The target was archaeal elongation factor 1-beta.

Target sequence: MAEVIVTFKIMPSSVDDDLTAIEKQAVEQLAKHGRVEGVEQQPLAFGLKSLILYAVFDEQIGNKVDDFADELKSIDGVETCEVEDVRRAIDLD

Starting nanobody, numbered sequentially along the chain: QVQLVESGGGLVQVGGSLRLSCVVSGSIFSFSILGWYRQAPGKRREMVADIKSNGNTKYAGSVKGRFTISRDNAKKTSYLQMNNVKPEDTGVYYCRLRFVREYWGQGTQVTVSS

Backbone model:
Amino acid sequence: MAEVIVTFKIMPSSVDDDLTAIEKQAVEQLAKHGRVEGVEQQPLAFGLKSLILYAVFDEQIGNKVDDFADELKSIDGVETCEVEDVRRAIDLD
Amino acid sequence: QVQLVESGGGLVQVGGSLRLSCVVSGSIFSFSILGWYRQAPGKRREMVADIKSNGNTKYAGSVKGRFTISRDNAKKTSYLQMNNVKPEDTGVYYCRLRFVREYWGQGTQVTVSS
Repeated sequence: MAEVIVTFKIMPSSVDDDLTAIEKQAVEQLAKHGRVEGVEQQPLAFGLKSLILYAVFDEQIGNKVDDFADELKSIDGVETCEVEDVRRAIDLD
Repeated sequence: QVQLVESGGGLVQVGGSLRLSCVVSGSIFSFSILGWYRQAPGKRREMVADIKSNGNTKYAGSVKGRFTISRDNAKKTSYLQMNNVKPEDTGVYYCRLRFVREYWGQGTQVTVSS
């Protein structure tokens, strides 16, 4: 399969948002389009953490990656969701 | 969070063999390169071997034919089989996983004695 690896960065609305609940919903949403390879929390400042999700999609779906980010942004507690990185899986295989 | 833990280092006689292991906690990722690097005192860290998720391998010229890298994705483990070791193989051996980011272990000491 010709695949791309997309890194999504989610910023929660506040330090009080439930990152575990956001993570679960984000993984479920991305699973509709591809697969999630991993999730990491990235400490920022003032107690705030971002979620980093690594997802794999078919290469031909690449035009829709921004739509996927918009879907993630609609999750309750998400302030922003941006596509941080896109690379071909072949560069790692 | 991905963490790498090396084991199997120690003292080995010239011409002997030693097997290093690296266990990955968290995701090993479907498209990753597991590798072994080494560093002798006062020298730069150098690549020893790597192995892609599809099994393809690459070796430094100084170890080719003597060392073998392998991976077991089910156990989230990479191995470095070191045969016919030489004094210049002495150093700290580091496990590396490369995906979108790279991750390193803390290292395991290998000392080759005569």

All structures and outcomes described here are computed predictions, unverified by measurement.

Bearing the Ser27→Lys/Ser30→Ala mutations in CDR1, the binder was predicted to bind far less strongly than the starting design, which remained the baseline. Ser27 had hydrogen-bonded to the backbone of target Glu37, and Ser30 to the same residue through both side chain and backbone. The candidate could not be placed reliably on the target. Losing the hydroxyls may have loosened the loop, but the two effects could not be separated.

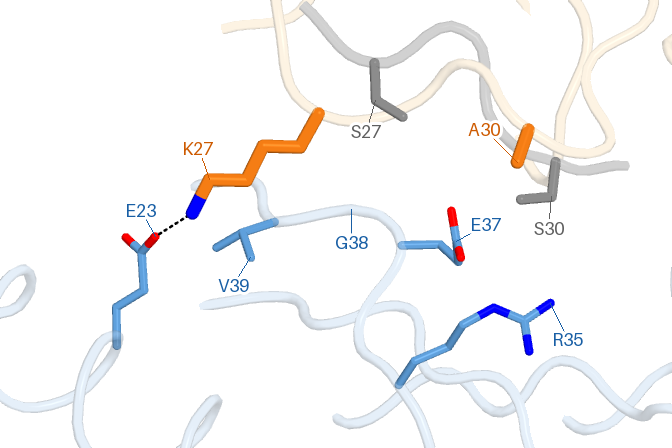
Ser27→Lys/Ser30→Ala near target Glu37 and Val39, with old side chains in gray, new ones in orange and target residues in blue. Dashes in these pictures mark polar contacts in a single prediction; a bond that most other predictions lack is treated as absent in the text.

Following Asn54→Gln/Phe99→Arg, the modelled complex was much less stable. In CDR2, Asn54 had contacted target Asp93, while Phe99 in CDR3 had rested against target Ile5, Tyr54 and Leu92. No dependable arrangement emerged. Placing a charge on that hydrophobic patch was a plausible cause, although the longer glutamine may have contributed.

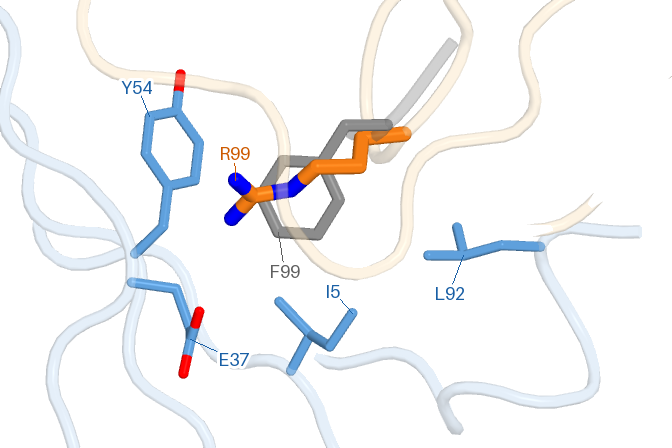
Phe99→Arg beside target Ile5, Tyr54 and Leu92.

When Phe99→Tyr was introduced into the baseline, predicted binding improved. Tyrosine preserved the ring's contacts with target Ile5, Tyr54 and Leu92, and added packing and a backbone hydrogen bond to target Arg87. Elsewhere, Ser27 switched its hydrogen bond from target Glu37 to Glu40, and Ser30 lost its side-chain bond. The gain probably came from extending the interface while keeping an aromatic ring on the patch. This candidate became the baseline.

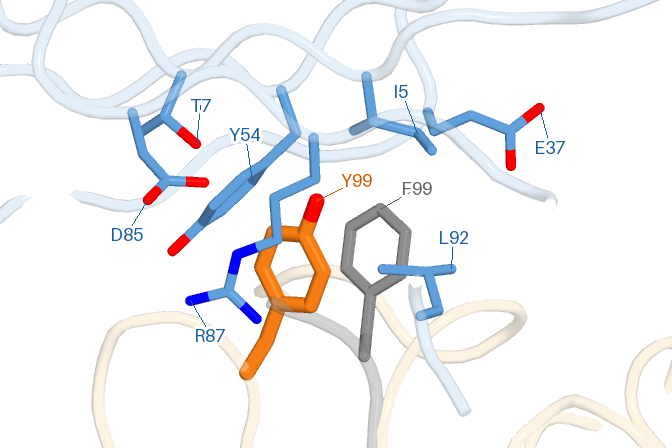
Phe99→Tyr among target Ile5, Tyr54, Arg87 and Leu92.

With Ser53→Arg in CDR2, the binder was expected to bind more strongly. Serine had offered a hydrogen bond to target Asp93; arginine formed a salt bridge with it and also lay against target Leu92. A long side chain with a positive tip appeared well suited to these neighboring hydrophobic and acidic residues. Arg53 was carried forward alongside Tyr99.

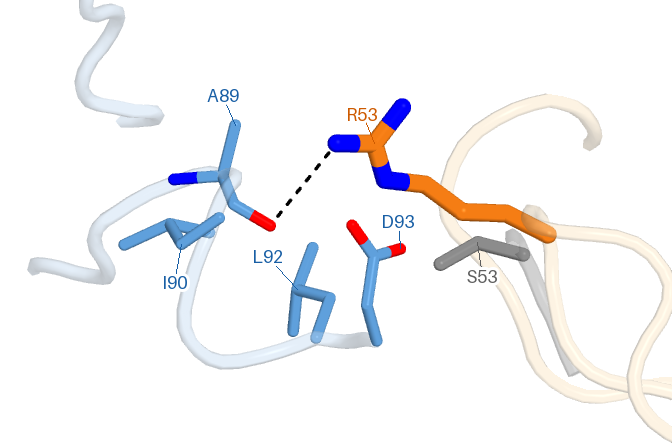
Ser53→Arg beside target Leu92 and Asp93.

After Arg53→Phe/Arg101→Val, the complex was predicted to be far less stable, and the baseline was kept. Phe53 made no lasting contact, giving up target Leu92 and Asp93. In the baseline's CDR3, Arg101 had paired with target Glu84 and leaned on Gln42, despite the nearby positive charge of target Lys9; valine only grazed target Tyr54. The binder also shifted, perhaps because salt bridges in two loops disappeared together.

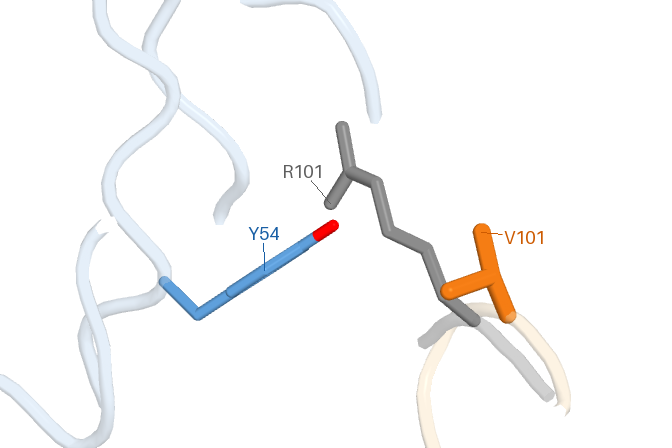
Arg101→Val near target Tyr54, with the old binder superimposed on the new pose.

When Ser27→Tyr was introduced, computed binding declined sharply. Serine had hydrogen-bonded to target Glu40 and, backbone to backbone, to Val39. Tyrosine lay against target Glu40 and Tyr54 but made neither bond, and the binder's Tyr103 lost its bond to target Gln42. Ring packing seemed a poor exchange for these polar interactions.

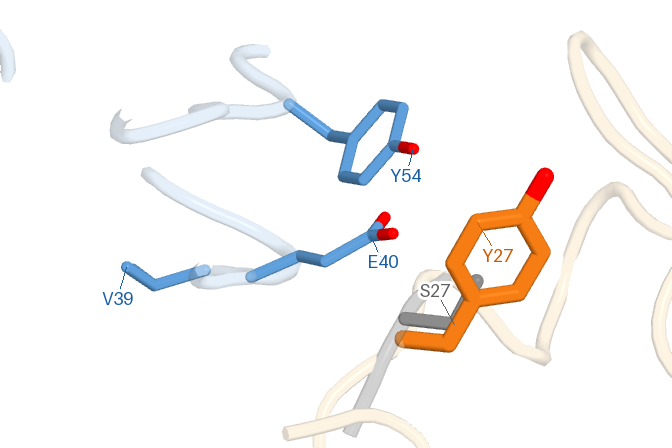
Ser27→Tyr with target Val39, Glu40 and Tyr54.

Bearing Arg53→Ala/Tyr99→Leu, the binder was predicted to bind much more weakly, and its position on the target was uncertain. Alanine could not reproduce the salt bridge to target Asp93, and leucine lacked the flat ring that had met target Ile5, Tyr54, Arg87 and Leu92. Either loss might have been responsible.

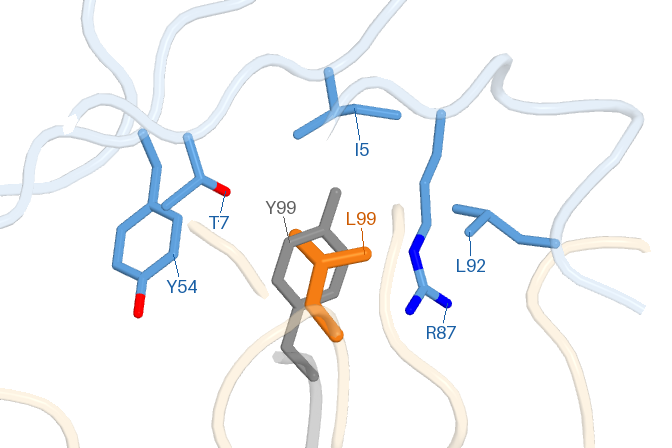
Tyr99→Leu among target Ile5, Tyr54, Arg87 and Leu92.

Following Tyr99→Gly/Val100→Thr, the modelled complex was far less stable and had no well-defined geometry. Glycine removed the aromatic side chain and would be expected to make CDR3 more flexible. Threonine was similar in shape to the valine that had touched target Asp85, but more polar. The missing ring was the likelier cause, though neither mutation was tested alone.

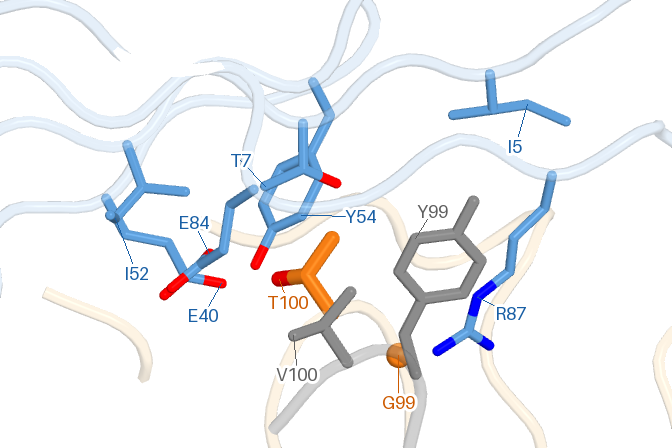
Tyr99→Gly/Val100→Thr overlaid on the earlier pose, near target Ile5, Tyr54 and Arg87.

When Arg101→Leu was made in the baseline, predicted binding declined. Leucine only brushed target Gln42, the salt bridge to target Glu84 disappeared, and the binder's Tyr103 lost its hydrogen bond to Gln42. Any relief from removing a positive charge near target Lys9 was apparently outweighed by these losses.

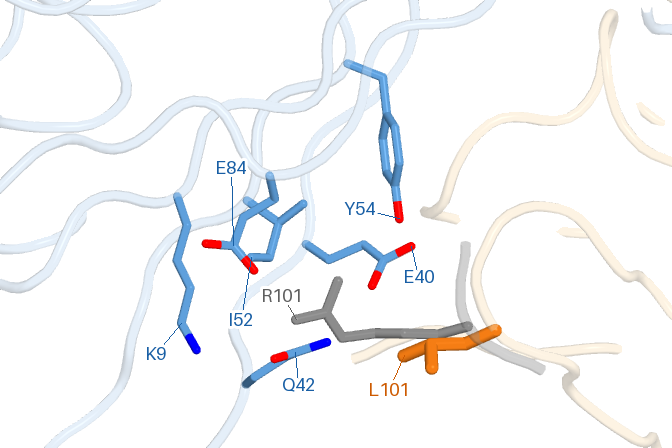
Arg101→Leu near target Lys9, Gln42 and Glu84.

Carrying Tyr99→Asn, the binder was expected to bind far less strongly, and no reliable bound structure was obtained. A short, polar amide could hardly cover target Ile5, Tyr54 and Leu92 as the ring had. This single mutation supported the inference that position 99 needed a large, mostly nonpolar surface.

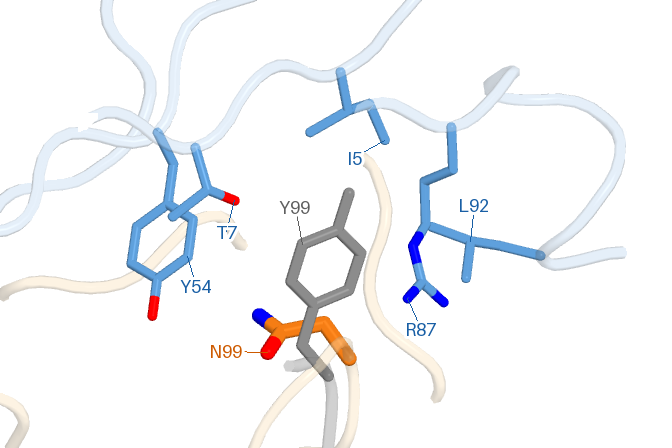
Tyr99→Asn facing target Ile5, Tyr54, Arg87 and Leu92.

After Ile28→Pro in CDR1, the computed stability of the complex fell greatly. Isoleucine had contacted target Glu37 and Tyr54, whereas proline retained only Tyr54. The adjacent Ser27 also lost its hydrogen bonds to target Val39 and Glu40. Proline restricts the backbone and lacks an amide hydrogen, so it may have distorted this stretch of the loop.

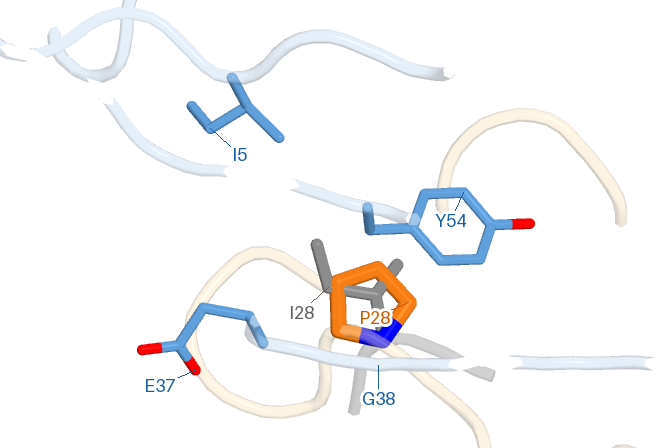
Ile28→Pro beside target Glu37 and Tyr54.

When Arg53→His/Tyr103→Ser was introduced, predicted binding dropped steeply, leaving no trustworthy placement of the binder. Histidine, shorter and usually neutral, was unlikely to maintain the salt bridge to target Asp93. In CDR3, serine probably lacked the reach that had let Tyr103 hydrogen-bond to target Glu40 and Gln42. The share of each mutation remained unknown.

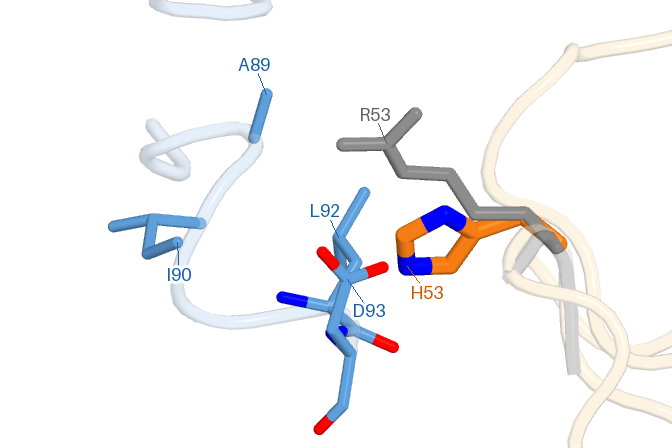
Arg53→His overlaid on the earlier pose, beside target Leu92 and Asp93.

Bearing Arg101→Lys, the binder was predicted to bind far less strongly and could not be positioned with confidence. Lysine kept the positive charge, so charge alone seemed insufficient; pairing with target Glu84 may have required arginine's reach and broad guanidinium group. The contacts did not explain why lysine fared worse than leucine.

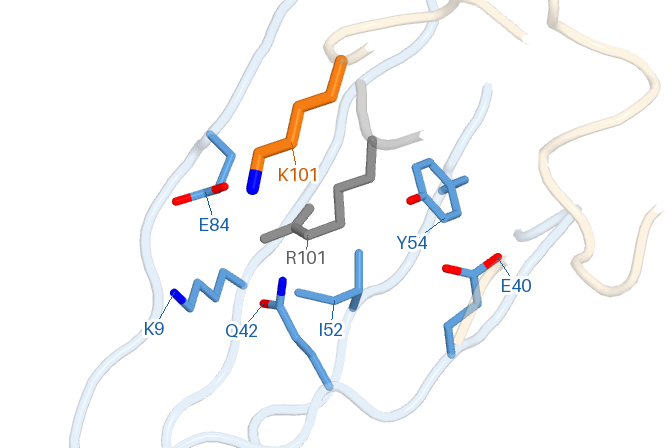
Arg101→Lys near target Lys9, Gln42 and Glu84.

Following Ile28→Leu, the modelled complex was about equally stable. Leucine met target Glu37 and Tyr54 as isoleucine had, although Ser27 lost its backbone bond to target Val39. The position appeared to tolerate another aliphatic side chain of the same size. With no clear gain, Ile28 stayed in the baseline.

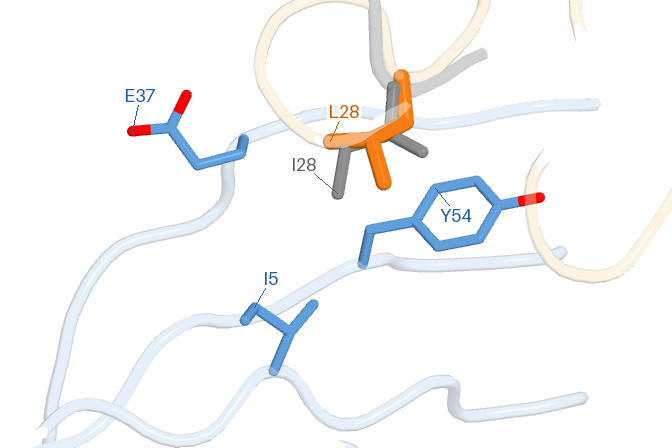
Ile28→Leu with target Ile5, Glu37 and Tyr54.

When Phe31→Tyr/Ser32→Ala was introduced into CDR1, predicted binding improved. Tyr31 kept the ring's packing against target Ile5, Glu37, Val56 and Leu92 and added hydrogen bonds to target Glu3 and Arg35, partners suited to a hydroxyl that can both donate and accept. Elsewhere, Ser27 lost its backbone bond to target Val39, and Arg101 its contact with target Gln42. Position 32 made no persistent contact before or after, so tyrosine was the more obvious contributor, but an effect of alanine on loop shape could not be excluded. Both mutations entered the baseline.

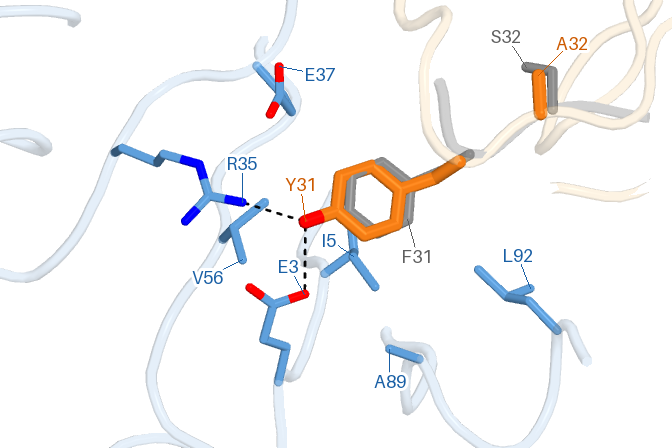
Phe31→Tyr/Ser32→Ala with target Glu3, Ile5, Arg35, Val56 and Leu92.

With Ile28→Tyr, the binder was expected to bind much less strongly than this new baseline. Where isoleucine had fitted against target Glu37 and Tyr54, tyrosine scarcely reached Glu37. The binder's Phe29 gained contacts, but Ser27 and Tyr31 lost their respective hydrogen bonds to target Glu40 and Arg35. The ring was probably too bulky to fit without rearranging CDR1.

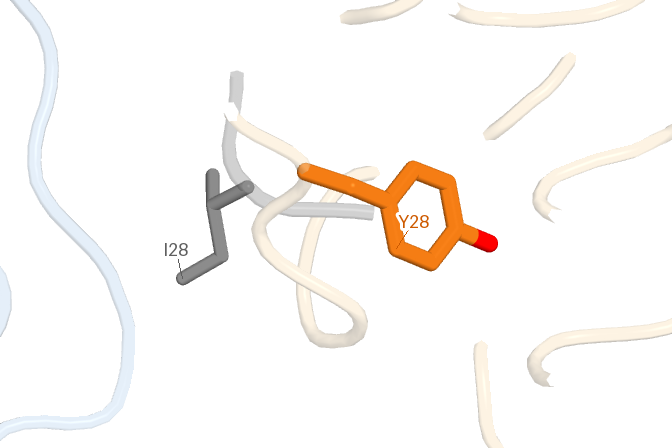
Ile28→Tyr, with the old binder superimposed on the new pose.

Following Gly26→Lys/Arg101→Leu, the complex was predicted to be far less stable. Position 26 in CDR1 only skimmed target Val39 and Glu40 with either residue. Leucine gave up arginine's salt bridge to target Glu84 and its contact with Ile52, and Tyr103 again lost its bond to target Gln42. Leucine alone had cost less on an earlier baseline, suggesting, without proving, an added penalty for replacing the flexible glycine.

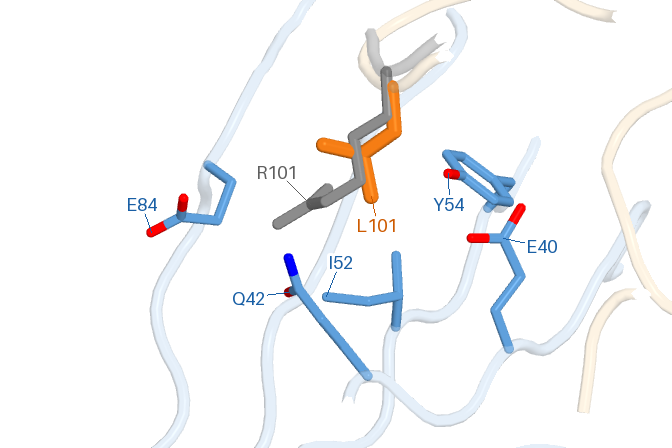
Arg101→Leu beside target Gln42, Ile52 and Glu84.

When Ser27→Asn was introduced, computed binding declined greatly, and the baseline was retained. Serine had nestled against target Glu40 and hydrogen-bonded to it, while asparagine made only glancing contact with target Glu37 and Gly38. Arg101 gained a hydrogen bond to target Gln42, but Tyr103 lost its packing against target Glu40. Polarity was apparently not enough at position 27; serine's small size probably mattered too.

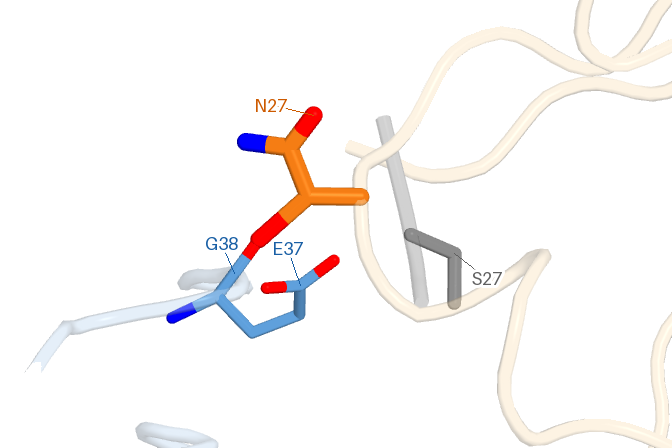
Ser27→Asn near target Glu37 and Gly38, with the old binder superimposed on the new pose.

The best design overall carried Phe31→Tyr/Ser32→Ala/Ser53→Arg/Phe99→Tyr. It was predicted to bind far better than the starting nanobody, and its interface was modelled with confidence.

Final sequence: QVQLVESGGGLVQVGGSLRLSCVVSGSIFSYAILGWYRQAPGKRREMVADIKRNGNTKYAGSVKGRFTISRDNAKKTSYLQMNNVKPEDTGVYYCRLRYVREYWGQGTQVTVSS

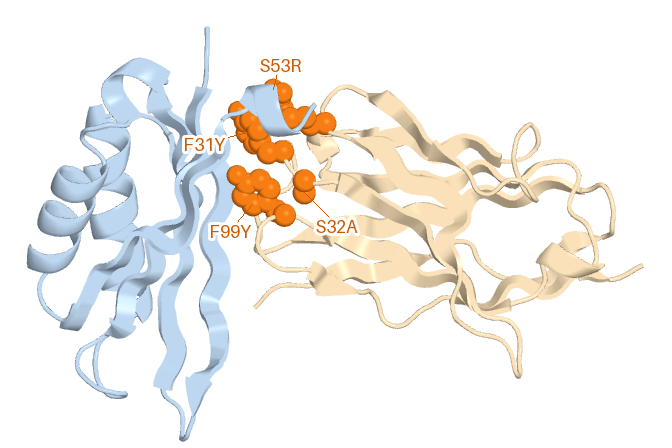
The whole final complex, with the target in pale blue, the binder in pale orange and the side chains that differ from the start as orange spheres.

The predictions favored a binder that covered the hydrophobic patch around target Ile5 and Leu92 with aromatic rings and engaged the charged residues around it. Tyrosine served at both positions 99 and 31, the former reaching target Arg87 and the latter, tested only together with Ala32, bonding to target Glu3 and Arg35. Arginine was preferred at positions 53 and 101, opposite target Asp93 and Glu84. Position 27 favored a small serine directed at target Glu40, position 28 accepted isoleucine or leucine, and Tyr103 supplied hydrogen bonds to target Glu40 and Gln42.

The predictions argued against larger side chains at position 27, proline or tyrosine at 28, and replacing Arg101 even with lysine. They also disfavored every candidate that lacked an aromatic ring at position 99. Predicted gains came where a side chain kept its existing partners and reached additional ones close by.